A helical minibinder against an alphaproteobacterial Transfer Agent protein

The target was a Transfer Agent protein from Alphaproteobacteria, or possibly one domain of it. Its site was a largely helical surface of leucine, valine, alanine and phenylalanine side chains, accompanied by polar and acidic residues, many of them in loops.

Target sequence: MMVNRQRGEVAATLNGREMRLCLTLGALAELEEALGADDLGQLVAKFSAGHMKTDELTAVIAAGLRGAGNDVSMDEVRKMQCEGGVGGMVKLAADLLAATFGTGADAA

The starting binder, 89 residues long: SSLERLKRLLREVIEAAERGSPDYERKARKLRRALRESEEVAEFAKILEEFRKRRRPSPKLKEFYRRMFAGILALAIMRAAGEPVEENQ

Predicted structure:
Amino acid sequence: MMVNRQRGEVAATLNGREMRLCLTLGALAELEEALGADDLGQLVAKFSAGHMKTDELTAVIAAGLRGAGNDVSMDEVRKMQCEGGVGGMVKLAADLLAATFGTGADAA
Amino acid sequence: SSLERLKRLLREVIEAAERGSPDYERKARKLRRALRESEEVAEFAKILEEFRKRRRPSPKLKEFYRRMFAGILALAIMRAAGEPVEENQ
Repeated sequence: MMVNRQRGEVAATLNGREMRLCLTLGALAELEEALGADDLGQLVAKFSAGHMKTDELTAVIAAGLRGAGNDVSMDEVRKMQCEGGVGGMVKLAADLLAATFGTGADAA
Repeated sequence: SSLERLKRLLREVIEAAERGSPDYERKARKLRRALRESEEVAEFAKILEEFRKRRRPSPKLKEFYRRMFAGILALAIMRAAGEPVEENQ
């Protein structure tokens, strides 16, 4: 599977299949609503302290899957097995968000 | 301090976005780089939230806030989760 990391695309193995993920600006808007971006400082402090919930990881991954054109619900993603388990989910979420931050999308 | 520099850079990016300045992209990249190097991401997130609440955002500024949201979450997750994850990845 080919991905363009400069456009914010990442690949992951979910349920033994390689899938493409991308947090488009629309997917990011949905994610902000799901995570409650109105209290961003508190959310960041919680994540920095290692108190990230599985549903929050799932929301990031689901937004990325939907942004890449996969027709999946939150419940479907919650049931998926990510390579590496919860640790793999954390790495995937971080990679996806970092790729969106401009490491891959806005690089000159 | 690192936080005072971040706050200054943030104000500059917001002003550039509001004016449609050709310098916006350069200033945004400068802020992103400084943030990747900073240890004060949670404190910066609080400042970002305060700025966002006090302003009526243009489409450009909305895009900027969304990307910053993703970036500061990525930094928080990487630092908390990863003894194996590199600093400022």

All structures here were computed and all binding outcomes inferred from them; nothing was measured.

At the outset, the binder's helix 4 supplied most of the interface, laying Phe69, Ala70, Leu73, Ala74 and Ile77 against the site. Helix 3 met target Leu40, Gly41 and Val44, while arginines on helix 2 covered target Phe101. At each step a script mutated the parent, the best design so far, and the mutations were carried forward only if the variant displaced it.

The first step was Phe69→Lys in helix 4. Once it was made, the predicted interaction with the target was severely undermined. The phenyl ring had rested against target Leu31, Glu32 and Leu40, whereas the lysine variant could not be placed reliably on the target. Burying a charge between leucines probably cost more than the nearby glutamate could repay.

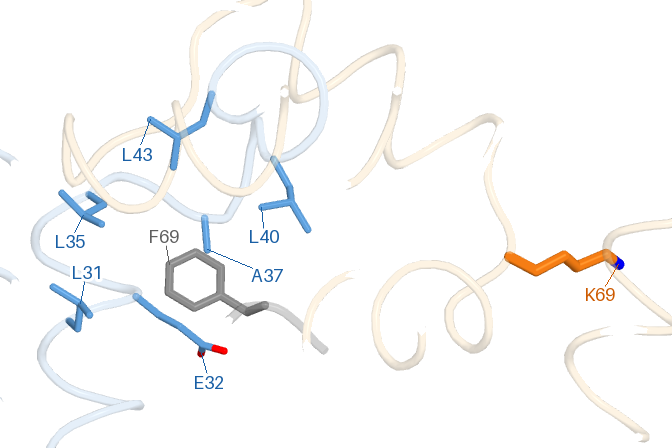
Phe69→Lys laid onto the parent's pose near target Leu31, Glu32 and Leu40, with the old side chain gray, the new one orange and target residues blue. Throughout, dashed lines are the polar contacts of just the one model drawn; the text counts only contacts that most of the models share.

The second step combined Glu63→Phe with Phe69→Pro, and the computed verdict was strongly destabilizing for binding. Both lay in helix 4, where Glu63 had touched target Leu25, and no dependable bound arrangement remained. Proline removes the ring at 69 and tends to disrupt a helix, making it the likelier cause, although the mutations were not separated.

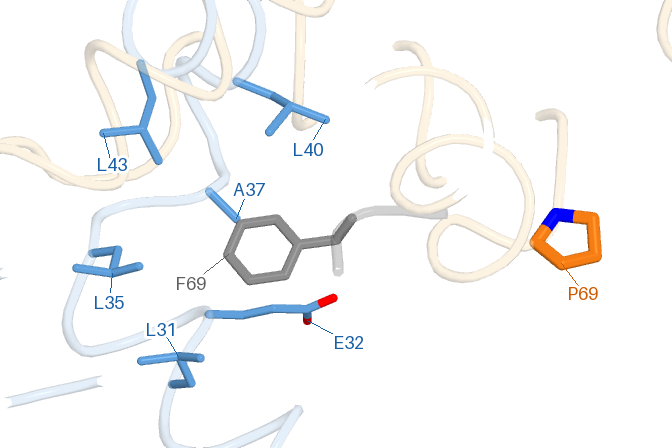
Phe69→Pro laid onto the parent's pose near target Leu31, Glu32 and Leu40.

With Glu63→Gln alone, predicted binding stayed about where it was. The glutamine made no lasting contact with target Leu25 or anything else on the site, suggesting that neither that contact nor the negative charge had contributed much.

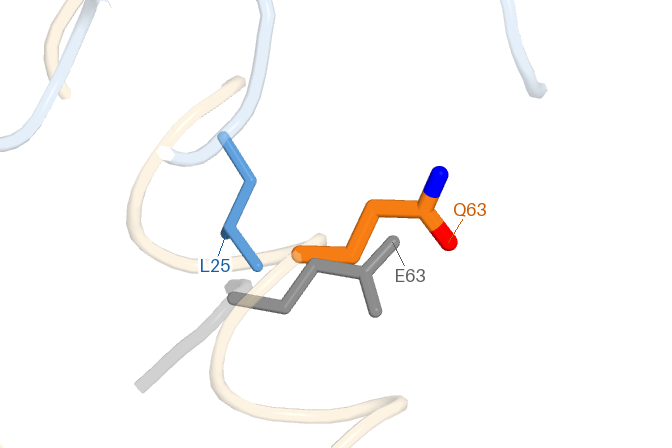
Glu63→Gln beside target Leu25.

The binder with Ala45→Val, in helix 3, was expected to bind about as avidly as the parent. The alanine had touched target Leu40 and Val44, and valine kept only Leu40. Elsewhere, binder Phe69 reached target Leu43, while binder Ala42 and Ala80 left target Ala45 and Ser48, respectively. The added bulk appeared to redistribute the packing without improving it.

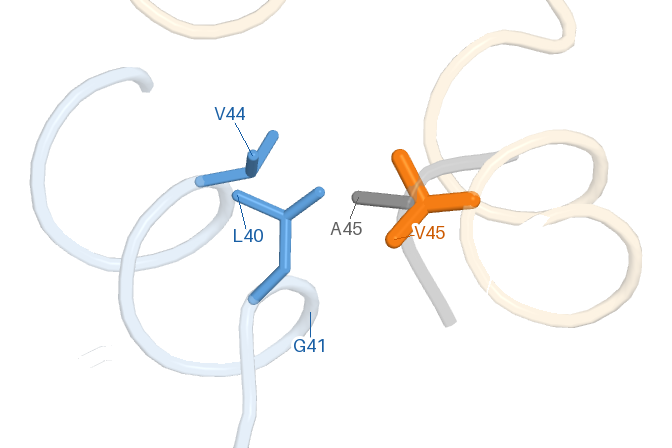
Binder Ala45→Val beside target Leu40, Gly41 and Val44.

Once Met78→Gln was made in helix 4, the modelled interaction was strengthened, and this variant became the parent. Methionine had lain against target Ala94, whereas glutamine only grazed Ala94 and Ala98. A polar amide may have suited a partly exposed position better, but the contacts alone did not explain the gain.

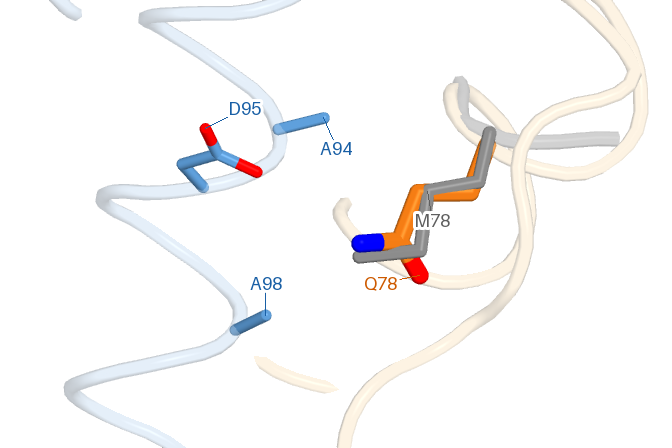
Met78→Gln near target Ala94, Asp95 and Ala98.

The next step paired Tyr65→Met in helix 4 with Glu87→Asp in the binder's C-terminal loop, and was computed to be neutral for binding. Neither position engaged the target steadily, before or after. Binder Arg29 met target Asp106 and binder Arg32 formed a salt bridge to it, while the bridge from binder Arg52 to target Glu32 disappeared, possibly an even trade.

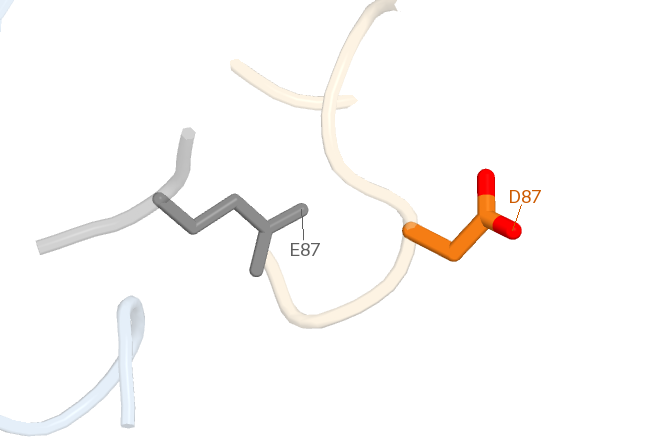
Glu87→Asp, with the parent laid onto the new pose and no target residue close enough to draw.

When Ala70→Val was introduced into helix 4, predicted binding fell sharply. Alanine had sat against target Thr100, and valine reached Leu28 and Leu97 as well. However, binder Arg67 lost its hydrogen bond to the backbone of target Thr100, and binder Arg66 exchanged contact with target Leu28 for a salt bridge to Glu32. The new hydrophobic contacts probably reflected crowding in a space suited to a methyl group.

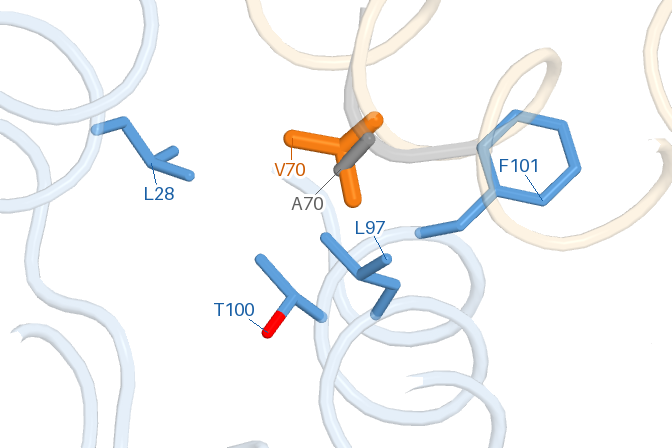
Ala70→Val among target Leu28, Leu97, Thr100 and Phe101.

The binder carrying Tyr65→Arg was predicted to hold the target about as well as the parent. Like tyrosine and methionine, arginine found no stable partner from this helix 4 position. Binder Arg29 gained contact with target Asp106, and binder Arg32 and Arg36 formed salt bridges to it. Such pairs may add little where water competes for the charges.

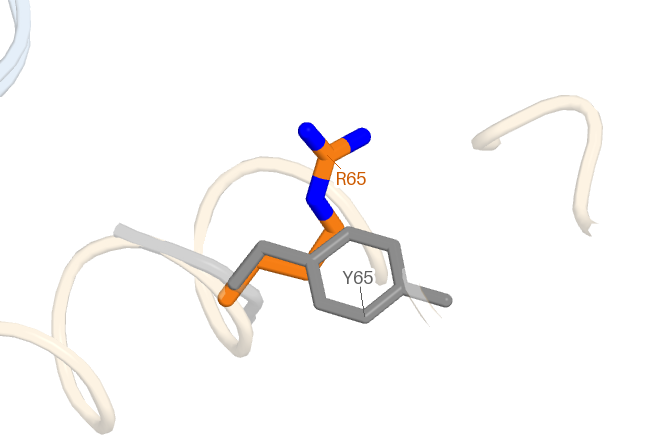
Tyr65→Arg, with no target residue close enough to draw.

Once Arg32→Leu in helix 2 and Asn88→Lys in the terminal loop were made, the predicted interaction was weakened. Leucine still touched target Phe101, as arginine had, and position 88 remained without a steady contact. The hydrogen bond from binder Arg67 to the target's Thr100 backbone was again lost. Removing a positive charge near target Asp106 may also have mattered, but neither mutation could be blamed individually.

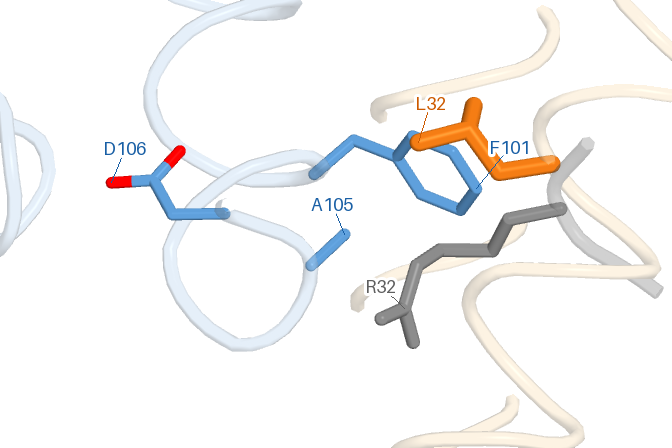
Arg32→Leu near target Phe101, Ala105 and Asp106.

For Leu73→Ile together with Gln78→Lys, both in helix 4, the computed verdict was destabilizing. Isoleucine kept the leucine's contacts with target Leu43 and Phe47 and added Leu40 and Leu97, while lysine settled against target Ala94, which glutamine had only brushed. Branching close to the backbone at 73, or a charge beside a nonpolar surface at 78, could have outweighed the wider contact.

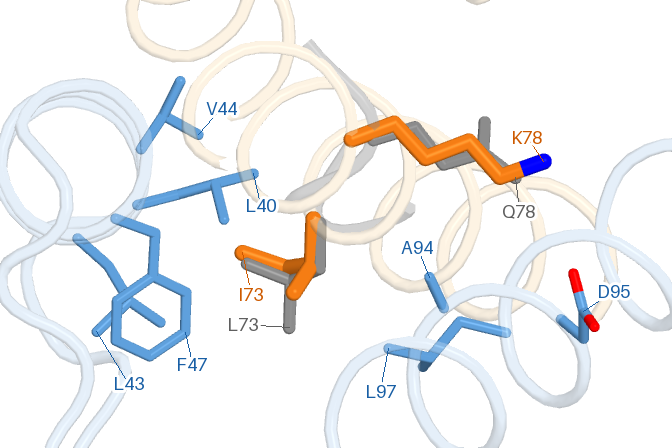
Leu73→Ile and Gln78→Lys with target Leu40, Leu43, Phe47, Ala94 and Leu97.

With Glu83→Arg in the terminal loop, predicted binding was essentially unchanged. Glutamate had made no persistent contact, whereas arginine donated a hydrogen bond to the backbone of target Ser48, and binder Arg29 met target Asp106. A bond from a long, flexible side chain on a loop may barely pay for the motion it restricts.

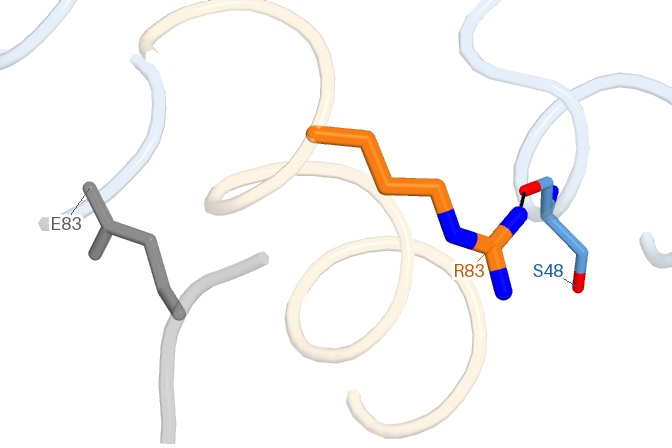
Glu83→Arg near target Ser48, with the parent laid onto the new pose.

The binder with Arg66→Val and Ile72→Trp, both in helix 4, was expected to bind far less avidly than the parent. Position 66 still touched target Leu28, and position 72 target Val44. Around them, binder Ala45, Phe69 and Ala76 parted from target Leu40, Ala37 and Val44, respectively. The large indole may have propped the surfaces apart, although valine, a poor helix former, could have contributed.

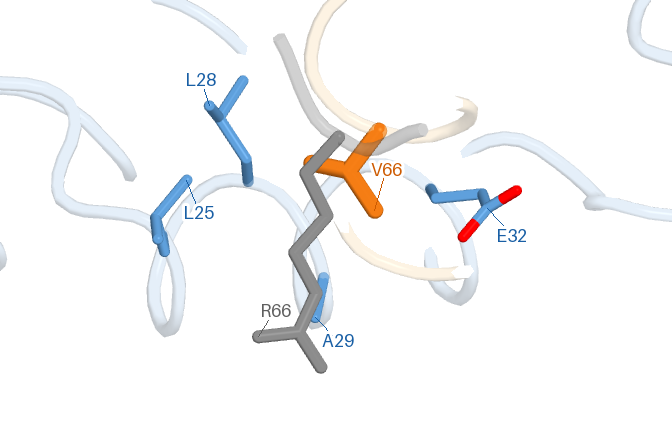
Arg66→Val near target Leu25, Leu28, Ala29 and Glu32.

Once Asn88→Gln was made in the terminal loop, the modelled interaction was undermined. Neither amide had a steady hold on the target, and the contact that disappeared lay elsewhere, between binder Ala76 and target Val44. The contacts offered no clear reason why one extra methylene should matter.

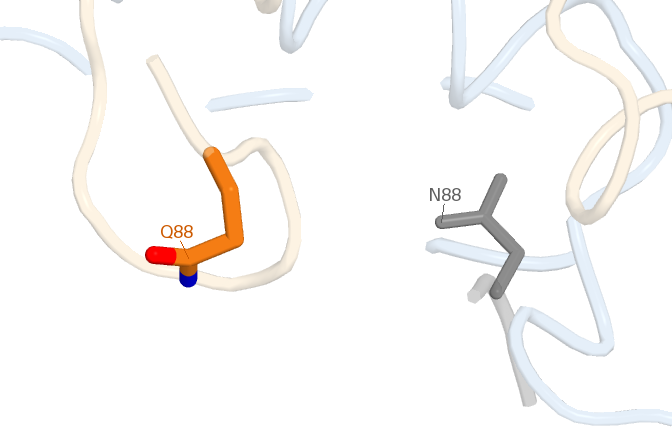
Asn88→Gln, with the parent laid onto the new pose and no target residue close enough to draw.

The following step joined Arg66→Tyr in helix 4 to Glu83→Phe in the terminal loop. It was computed to stabilize binding, and both mutations passed into the new parent alongside Gln78. Where arginine had touched target Leu28, tyrosine spread across Leu25, Leu28 and Ala29. Phenylalanine merely skimmed target Ser48 from a previously unengaged position, and binder Phe69 lost target Ala37. An aromatic ring covering a nonpolar patch made Tyr66 the more plausible source of the gain, but neither mutation was tried alone.

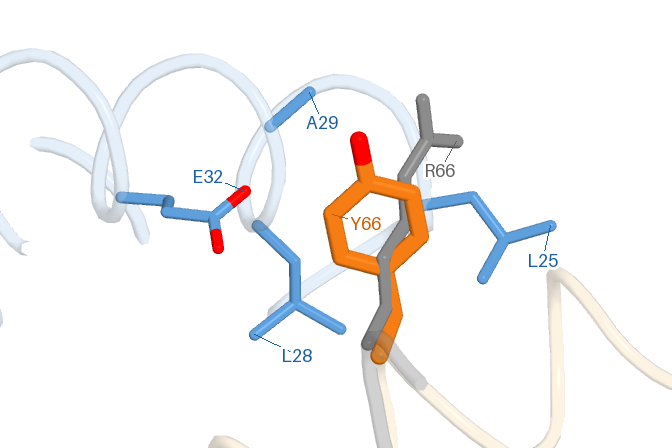
Arg66→Tyr near target Leu25, Leu28, Ala29 and Glu32.

When Ala70→Val was made in this new parent, predicted binding again dropped steeply. Valine added target Leu28 to the alanine's contacts with Leu97 and Thr100, but its helix 4 neighbours Met68, Phe69 and Ala76 lost target Phe101, Leu31 and Val44, respectively. The same outcome in a second background pointed to a constraint at position 70 itself.

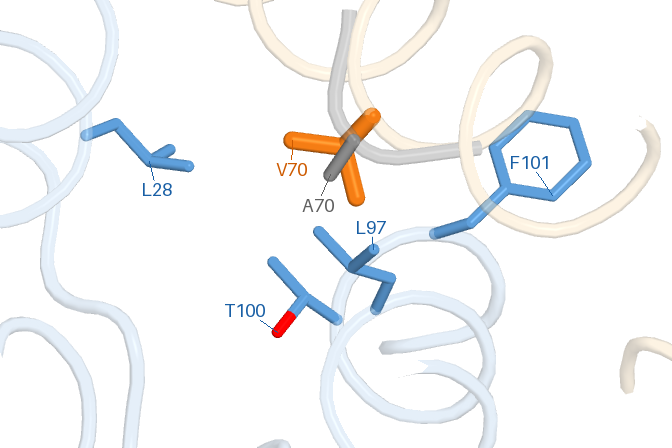
Ala70→Val with target Leu28, Leu97, Thr100 and Phe101.

The binder with Lys46→Asn in helix 3 and Ala74→Pro in helix 4 was predicted to bind much less avidly than the parent. Lysine had touched target Gly41, and alanine had fitted against target Leu97 and Ala98. The variant had no trustworthy placement on the target. A proline within the main binding helix was the probable cause, though an effect of the asparagine could not be excluded.

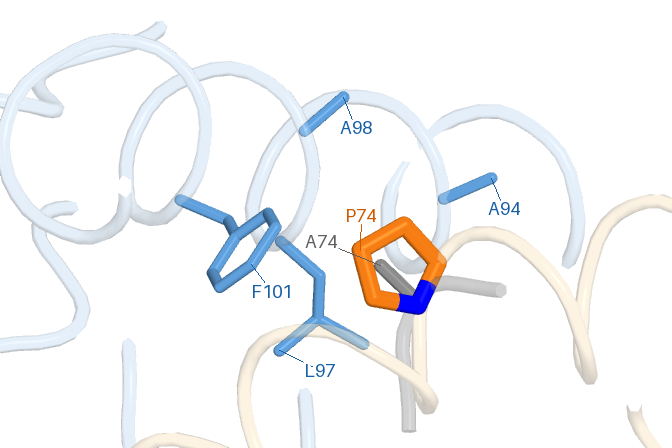
Ala74→Pro near target Ala94, Leu97, Ala98 and Phe101.

Once Met68→Val was made in helix 4, the predicted interaction was preserved at about the parent's level. The shorter side chain scarcely reached target Phe101, on which methionine had rested. Meanwhile binder Tyr66 gained target Glu32, and binder Val85 gained target Thr54. Either the methionine contact was worth little or these additions offset it.

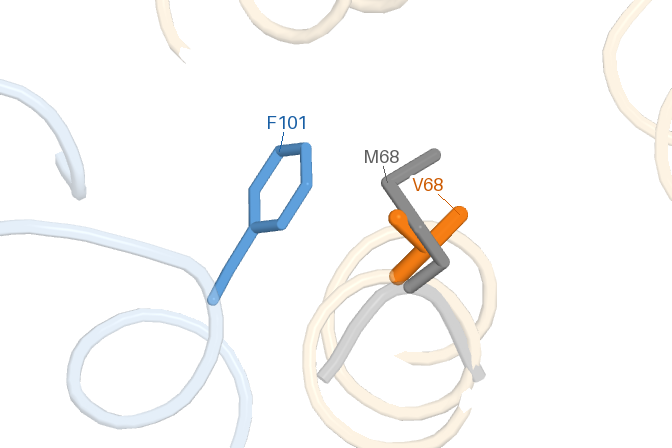
Met68→Val beside target Phe101.

For Ala70→Leu, the computed verdict was strongly destabilizing. Like valine, leucine touched target Leu28 in addition to Leu97 and Thr100, while binder Tyr66, Phe69 and Ala80 lost target Ala29, Leu31 and Ser48, respectively. Since leucine sits comfortably in helices, excess size explained the results at this position better than valine's low helix propensity did.

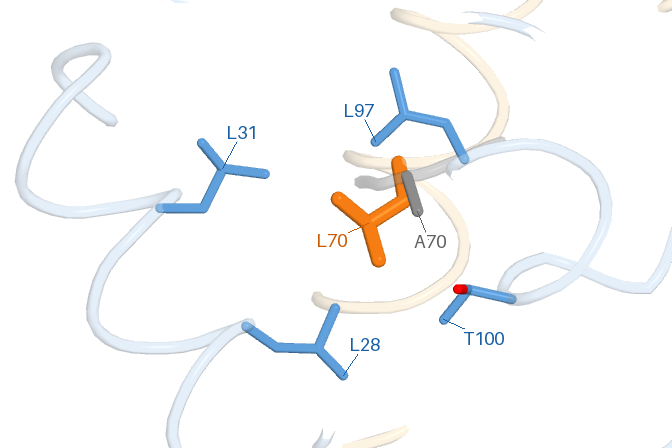
Ala70→Leu among target Leu28, Leu31, Leu97 and Thr100.

With Ile72→Ala in helix 4, predicted binding went up, and the mutation was kept. Alanine retained the isoleucine's contact with target Val44. Binder Leu35 now reached target Phe101, and target Asp39 gained a contact from binder Glu49 and a salt bridge from binder Lys53. In exchange, binder Ala45, Lys46 and Phe69 released target Leu40, Gly41 and Leu31, respectively. The smaller side chain may have let the helices settle more favorably, a reading consistent with the earlier loss in the variant containing Trp72.

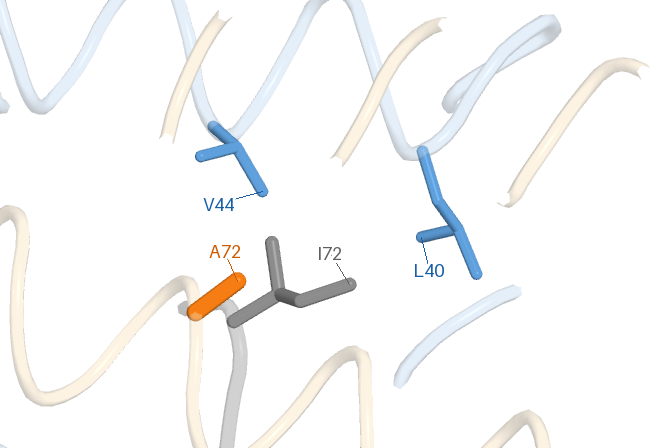
Ile72→Ala near target Leu40 and Val44.

That variant was the best overall. It carried Arg66→Tyr, Ile72→Ala, Met78→Gln and Glu83→Phe, was predicted to bind far better than the starting design, and had a confidently modelled interface.

Final sequence: SSLERLKRLLREVIEAAERGSPDYERKARKLRRALRESEEVAEFAKILEEFRKRRRPSPKLKEFYYRMFAGALALAIQRAAGFPVEENQ

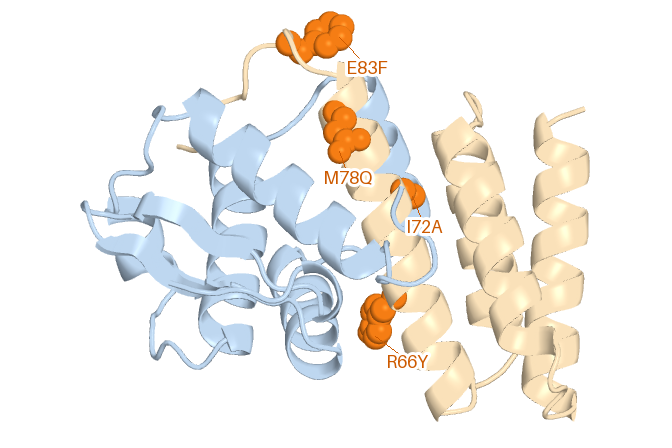
The whole final complex, with the target pale blue, the binder pale orange and the side chains that differ from the start as orange spheres.

Taken together, the predictions favored an unbroken helix 4 with large and small nonpolar side chains in particular places. Among the large ones, binder Phe69 lay on target Leu40, binder Leu73 on target Leu43, Val44, Phe47 and Leu97, and the unmutated binder Ile77 on target Phe47, Met52 and Ala94. Tyrosine at 66, favored in combination with binder Phe83, covered target Leu25, Leu28 and Ala29 and hydrogen-bonded to Glu32. Alanine was preferred at 70, facing target Thr100, and at 72, facing target Val44. At 78, glutamine was preferred to methionine despite making little contact.

Around this core, the favored model placed binder Arg32 and Arg36 over target Phe101 with salt bridges to Asp106, and binder Arg67 against the target's Thr100 backbone. Binder Arg52 and Lys53 paired with target Glu32 and Asp39. In the terminal loop, binder Val85, Glu86 and Asn88 lay along the target's Met52 to Leu57 stretch, and both variants that replaced Asn88 were predicted to bind less well. Binder positions 45, 63, 65, 68 and 87 each tolerated a substitution without benefit.

The predictions disfavored lysine in place of Phe69, valine or leucine at 70, and every variant with a proline in helix 4. Less certainly, because these mutations came in pairs, they argued against Val66 with Trp72, Ile73 with Lys78, and Leu32 with Lys88. Added contacts alone were a poor guide, and the predictions appeared to favor side chains sized to let the whole helix lie close against the target.